User: An arginine on one of the target's helices forms a salt bridge with this antibody Fv. How do mutations there and elsewhere affect binding?
The target is a bacterial HTH araC/xylS-type domain-containing protein: MPMQHAVIGALPGGKLRRVMAYIQSNLHRELRLAELSAVVHMSPYHFARLFKRATGVSPYRFVVHRRMDASIALLTTSTSSISSIARAVGFKTASHFATTFRRLTGVTPSAYQAGRAGVANSRAATSSARHSA
The starting Fv, numbered sequentially along each chain: VH: EVQLQESGPSLVKPSQTLSLTCSVTGDSITSGLWSWIRKFPGNKLEYMGYIASSGKIYYHPSLKSRISITRDTSKNQHYLQLSSVTTEDTATYYCANSKLEYWGEGTLVTVSA VL: DIVLTQSPATLSVTPGDSVSLSCRASQSDLFSIHWYQQKSHESPRLLIKYSSDLESGIPSRFSGSGSGTDFTLSINSVETEDFGMYFCQQGMVQPFTFGGGTKLEIK

Folding the sequences together gives this model.
Amino acid sequence: MPMQHAVIGALPGGKLRRVMAYIQSNLHRELRLAELSAVVHMSPYHFARLFKRATGVSPYRFVVHRRMDASIALLTTSTSSISSIARAVGFKTASHFATTFRRLTGVTPSAYQAGRAGVANSRAATSSARHSA
Amino acid sequence: EVQLQESGPSLVKPSQTLSLTCSVTGDSITSGLWSWIRKFPGNKLEYMGYIASSGKIYYHPSLKSRISITRDTSKNQHYLQLSSVTTEDTATYYCANSKLEYWGEGTLVTVSA
Amino acid sequence: DIVLTQSPATLSVTPGDSVSLSCRASQSDLFSIHWYQQKSHESPRLLIKYSSDLESGIPSRFSGSGSGTDFTLSINSVETEDFGMYFCQQGMVQPFTFGGGTKLEIK
């Protein structure tokens, strides 16, 4: 089947909202690209391109970002264990969760839960002389 | 329906302690996280800190030496104290719930001699 | 601290226009921000959470997108009740910060 005059822009807003709602409701479990694309009746490849154009990130990064947002909410409201939080937001291991969390936020989940979060603690300690932003 | 309402004096003198109460109805403050935010003249918003249901506290680093957020779970209230105030602390003060979905009406506090 | 720079500072439009408001983060690759509306004499109202999730009860003419350092709030066909201040906020890196705001006003 030749590609007809395919939509060049972004995923239509209704389909975008539908797949975003699906992701949000299913963060705790494995989410496959084929599964997400099926929510909006697209091939995985076509879906991934349109999704990225609409949101600015790939479906994979979007899921990781939503899991991180959910984990931040749990870390700020509770003293639950890091492993229980990791599982609640869809990571199979606390180690992978901690590595991903630190890469994206600059601190470990345990440090964040303790209130020593943010990129600024290293810069604040040195920035009186250096001018970090 | 969750409702929040700030109360306290509208005028505070420099060097005094600003004390505000947030009264919460429709939810228990033993659930979630309860925040204080202020809005300066000129529309600048500052997230001041929170007290979580666990009793865990977070303060904005620039306020850490002057701020105290506490609660009374039997009254379903949480409190803001800001010591050693200056005219630069003049702002509208809001309390809010954890997702910042529900905000109090806000109370203007003027710091003036 | 993460500085969120909103542009334009003021946007004058006629009802029915479609607009985009910008929020740019200073140094971090943020993965999400939130958007609030504040009308005169009212408290802030959450519109968009996590960059793109429309809050319950908010009209579908509002939408959000972006990641990294660049985020956008879009209003398709502005209505008269939409005039007021719009703020972005990040709740990822402590201290949590707000943008300086964009005023949406009638032309």

Advisor: All structures and binding changes here are computational predictions, not measurements. Each round is compared with the parent, the best design so far.

User: Light-chain Asp53 in CDR-L2 makes that bridge, to target Arg66. Is D53E likely to strengthen binding?

Advisor: Yes, likely, and this becomes the parent. Glu53 keeps the bridge and reaches target Met20, plausibly through its extra length. The pose also shifts, so other contacts may contribute.

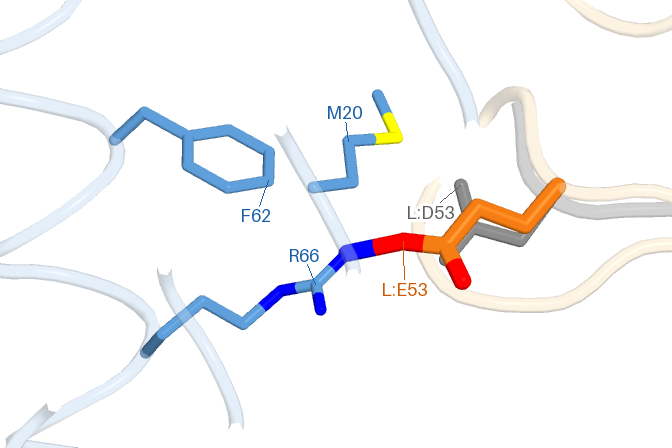
Light-chain D53E by target Met20, Phe62 and Arg66, old binder overlaid on the new pose, with the old side chain gray, the new orange and target residues blue. Throughout, dashed lines are the polar contacts of just the one model drawn; the text follows the consensus of the predictions, so the two can differ.

User: Heavy-chain Leu33 rests on target Thr76 and Thr77, and light-chain Gln94 on Tyr112. Does heavy-chain L33A with light-chain Q94R improve or worsen binding?

Advisor: It improves predicted binding, and both carry forward. Ala33 only grazes the threonines, while Arg94 hydrogen-bonds to the target backbone at Tyr112 and Gly118 and touches Ala117. Arginine's reach may help, but neither mutation is tested alone.

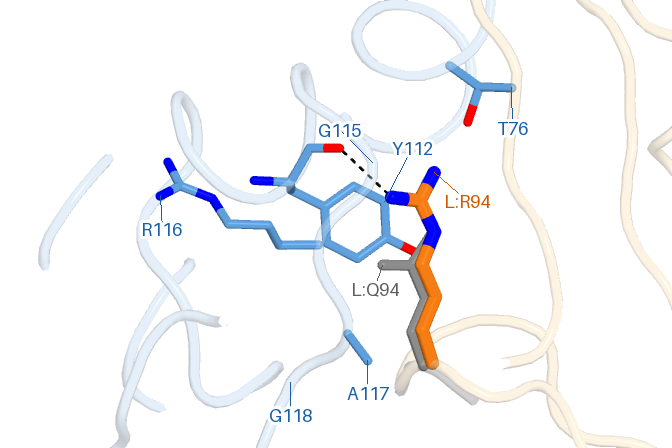
Light-chain Q94R near target Tyr112, Ala117 and Gly118.

User: In CDR-L1, Ser28 has no steady contact and Phe31 lies against target His65 and Leu104. Does light-chain S28D with F31L improve binding?

Advisor: No, predicted binding worsens, so the parent stays. Asp28 finds no partner, and Leu31 only brushes His65. Losing the ring's broad surface is a plausible cause.

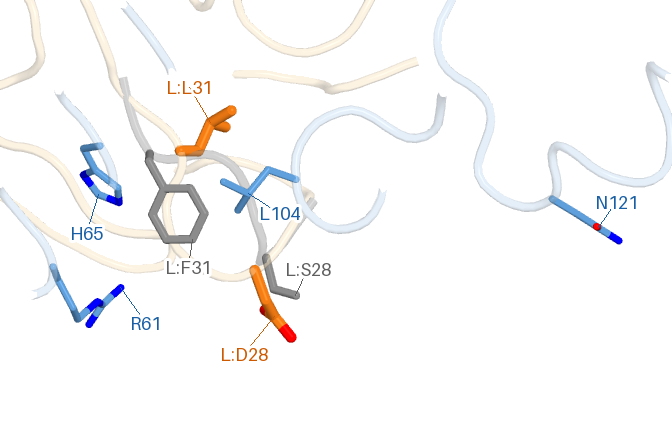
Light-chain S28D and F31L near target His65 and Leu104.

User: Light-chain Tyr50 covers target Arg66 and Asp69. Is light-chain Y50K, with F31M at the His65 and Leu104 contact, likely to strengthen binding?

Advisor: No, it probably weakens it, and both are dropped. Met31 hardly reaches His65, and Lys50 puts a positive charge beside Arg66. Lost packing and repulsion could each contribute.

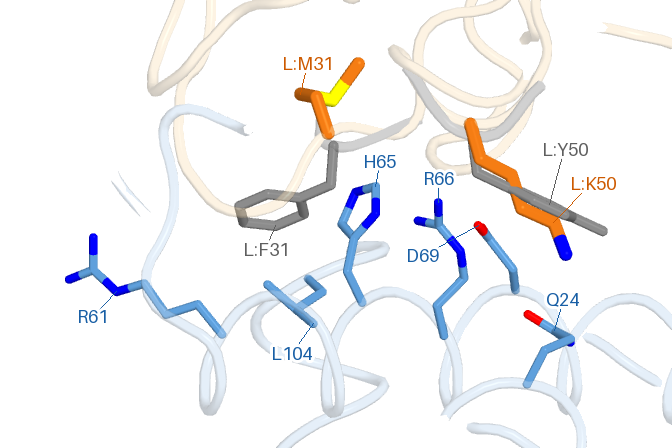
Light-chain F31M and Y50K near target His65, Arg66, Asp69 and Leu104.

User: Light-chain Phe96 in CDR-L3 just grazes target Tyr112. Does F96G improve or worsen binding?

Advisor: Neither; it looks neutral in the prediction, and the parent stays. Gly96 has no steady contact, and the pose shifts. This ring apparently adds little to the interface.

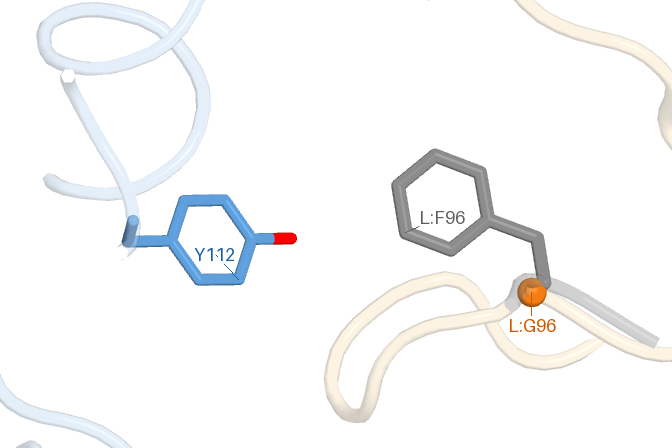
Light-chain F96G near target Tyr112.

User: Heavy-chain Ala33 skims target Thr76 and Thr77, and heavy-chain Tyr50 leans on Thr76. Does A33V with Y50K improve binding?

Advisor: No, predicted binding is far worse, and both are discarded. The pose moves, and neither new residue holds a target contact. Replacing the ring with a charge may be responsible, though valine could share the blame.

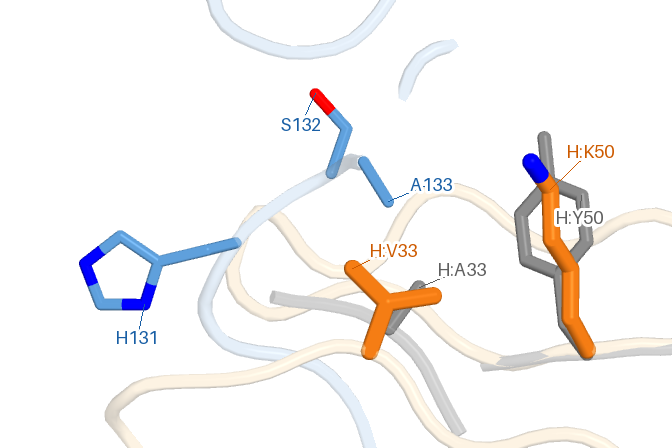
Heavy-chain A33V and Y50K with target His131, Ser132 and Ala133, old binder overlaid on the new pose.

User: Heavy-chain Lys56 lightly touches target Ser78, Thr79 and Gln113, while light-chain Glu53 meets Met20 and Arg66. Is heavy-chain K56H with light-chain E53D likely to strengthen binding?

Advisor: No, probably neutral, so neither is kept. His56 hydrogen-bonds to the Gln113 backbone and touches Ala114. Asp53 retains the salt bridge but loses Met20, so gain and loss may cancel.

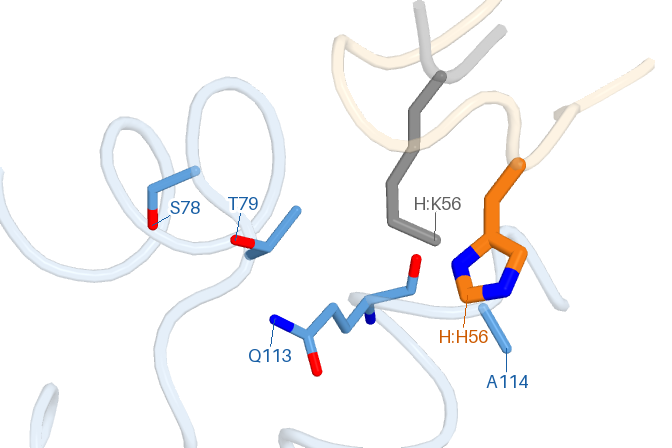
Heavy-chain K56H near target Ser78, Thr79, Gln113 and Ala114.

User: Light-chain Leu54 in CDR-L2 brushes target Arg17. Does L54I improve or worsen binding?

Advisor: Neither; predicted binding is about the same, and leucine stays. Ile54 makes no steady contact, but there was probably little to lose.

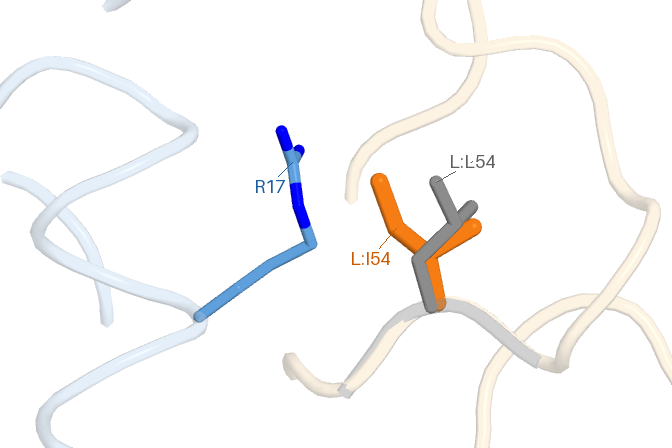
Light-chain L54I near target Arg17.

User: Light-chain Ser32 hydrogen-bonds to target Asp69. Does S32N improve binding?

Advisor: No, it's predicted to be roughly neutral, and serine stays. Asn32 bonds to Asp69 too, despite a shifted pose, suggesting that either small donor serves.

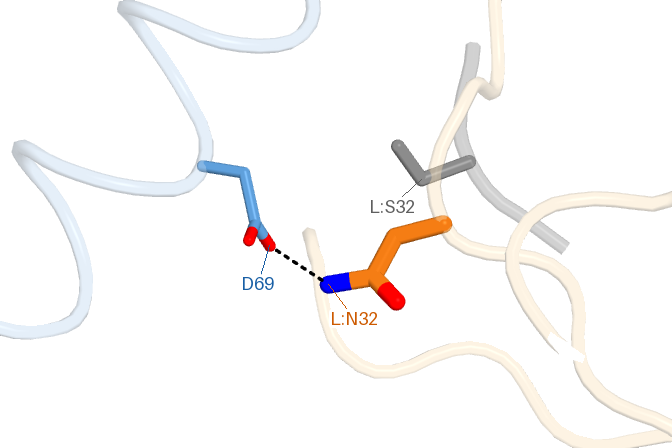
Light-chain S32N beside target Asp69.

User: Light-chain Val93 touches target Thr105. Is V93I, with light-chain F31L at the His65 and Leu104 contact, likely to strengthen binding?

Advisor: No, it probably weakens it, so the parent stands. Leu31 has no steady contact, and Ile93 only skims Leu104 and Thr105. Packing thins at both positions, so either could matter.

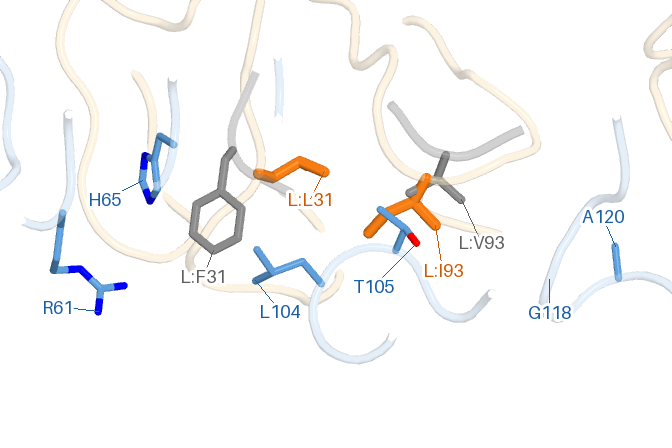
Light-chain F31L and V93I near target His65, Leu104 and Thr105.

User: Does light-chain F31L alone, replacing the ring against His65 and Leu104, improve or worsen binding?

Advisor: It worsens predicted binding and is dropped. Leu31 again only brushes His65. This mutation is enough to do harm, and since methionine also falls short of Leu104, the spot seems to need the ring's size and shape.

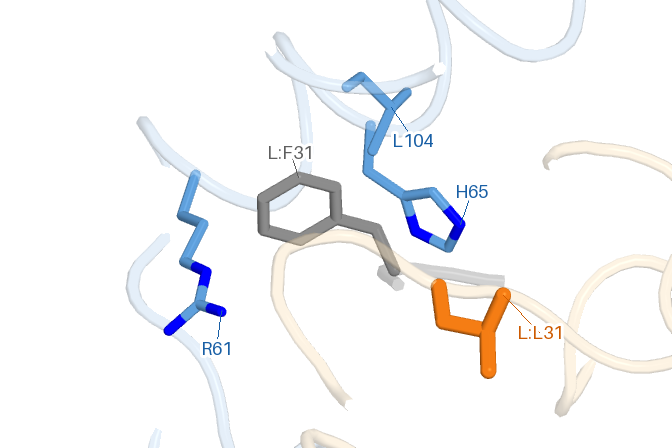
Light-chain F31L near target Arg61, His65 and Leu104.

User: Heavy-chain Ser54 grazes target Thr77, and light-chain Glu53 pairs with Arg66. Does heavy-chain S54Y with light-chain E53K improve binding?

Advisor: No, predicted binding is far worse, and neither is kept. The complex cannot be placed reliably, so new contacts are unknown. Reversing the charge facing Arg66 is a plausible cause, but tyrosine's bulk could also interfere.

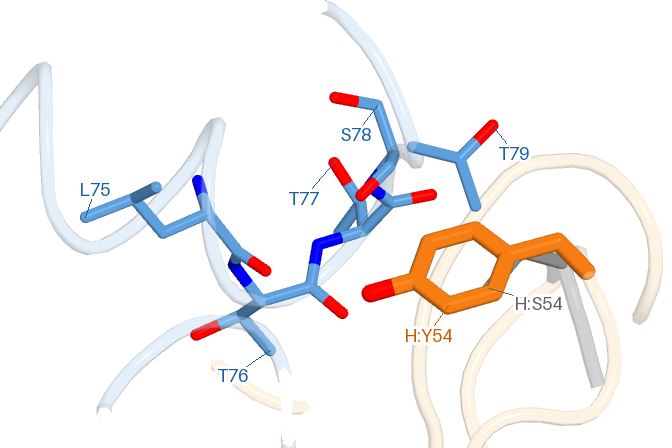
Heavy-chain S54Y near target Thr76, Thr77 and Ser78, with the variant overlaid on the parent's pose.

User: Light-chain Met92 nestles against target Ile72 and Thr105, and its backbone hydrogen-bonds to Tyr112. Is M92F likely to strengthen binding?

Advisor: No, it probably weakens it greatly, so methionine stays. Phe92 adds contacts with Met68, Asp69 and Leu104, but the pose shifts and the Tyr112 bond disappears. A rigid ring may not fit where a flexible chain does, despite touching more.

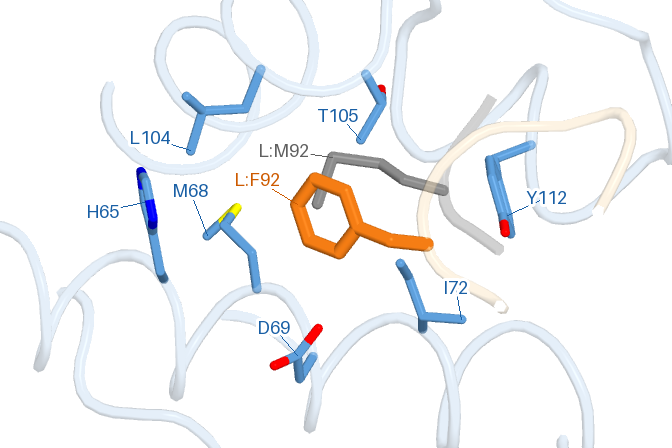
Light-chain M92F among target Met68, Ile72, Thr105 and Tyr112.

User: Heavy-chain Ala52 in CDR-H2 lightly meets target Thr76 and Thr77. Does A52V improve or worsen binding?

Advisor: It worsens predicted binding, and alanine stays. Val52 presses against Thr76. The contacts don't explain the loss, though space may be tight.

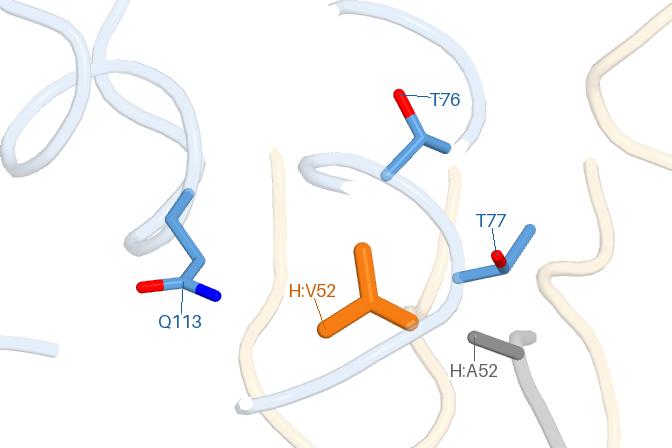
Heavy-chain A52V near target Thr76 and Thr77.

User: Light-chain Asp29 touches target Asn121. Does D29E improve binding?

Advisor: No, it's roughly neutral in the prediction and isn't kept. Glu29 forms a salt bridge with target Arg61, perhaps offset as light-chain Met92 loses Ile72 and Val93 loses Thr105.

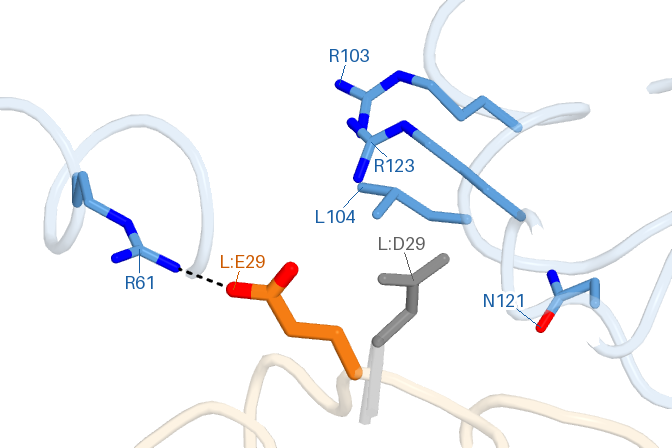
Light-chain D29E near target Arg61 and Asn121.

User: Light-chain Leu54 skims target Arg17, and light-chain Val93 sits on Thr105. Is L54W with V93L likely to strengthen binding?

Advisor: Yes, likely, and both are kept. Trp54 lies against target Leu16 and Arg17, while Leu93 extends from Thr105 to Gly118 and Ala120. As the pose shifts, heavy-chain Ser54 and Lys56 gain hydrogen bonds to the target backbone. The larger side chains may fill unused space, but their effects can't be separated.

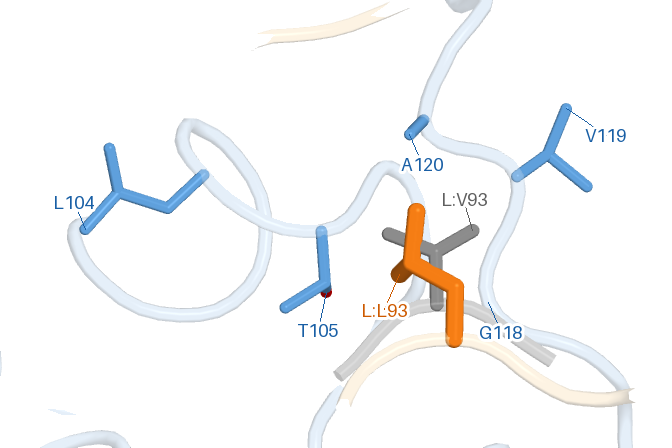
Light-chain V93L near target Thr105, Gly118 and Ala120.

User: Which design is best overall?

Advisor: That one, combining heavy-chain L33A with light-chain D53E, L54W, V93L and Q94R. It is predicted to bind far better than the start, with a confidently modelled interface.
Its sequences are: VH: EVQLQESGPSLVKPSQTLSLTCSVTGDSITSGAWSWIRKFPGNKLEYMGYIASSGKIYYHPSLKSRISITRDTSKNQHYLQLSSVTTEDTATYYCANSKLEYWGEGTLVTVSA VL: DIVLTQSPATLSVTPGDSVSLSCRASQSDLFSIHWYQQKSHESPRLLIKYSSEWESGIPSRFSGSGSGTDFTLSINSVETEDFGMYFCQQGMLRPFTFGGGTKLEIK

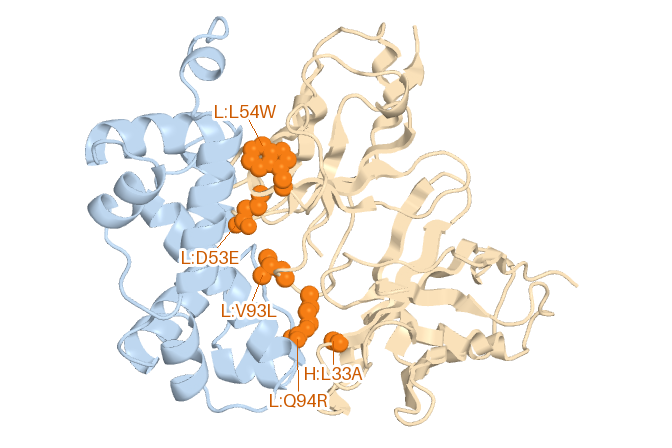
The final complex, target pale blue and binder pale orange, with side chains that differ from the start as orange spheres.

User: What does this target want from a binder?

Advisor: The predictions favor an interface carried mainly by the light chain. They keep Phe31 against the target surface around His65 and Leu104, flexible Met92 against Ile72 and Thr105, and a small donor at 32 for Asp69. Target Arg66 suits an acid at light-chain 53, preferably glutamate, with Tyr50 alongside. Light-chain Trp54, Leu93 and Arg94 extend the contact, though each is supported only as part of a pair.

On the heavy chain, they favor small Ala52 and the Tyr50 ring by target Thr76 and Thr77, with hydrogen-bond donors at 54 and 56 facing the target backbone.

They argue against leucine at light-chain 31, phenylalanine at light-chain 92 and valine at heavy-chain 52. On evidence from paired mutations only, they also disfavor methionine at light-chain 31, lysine near target Arg66 and lysine at heavy-chain 50.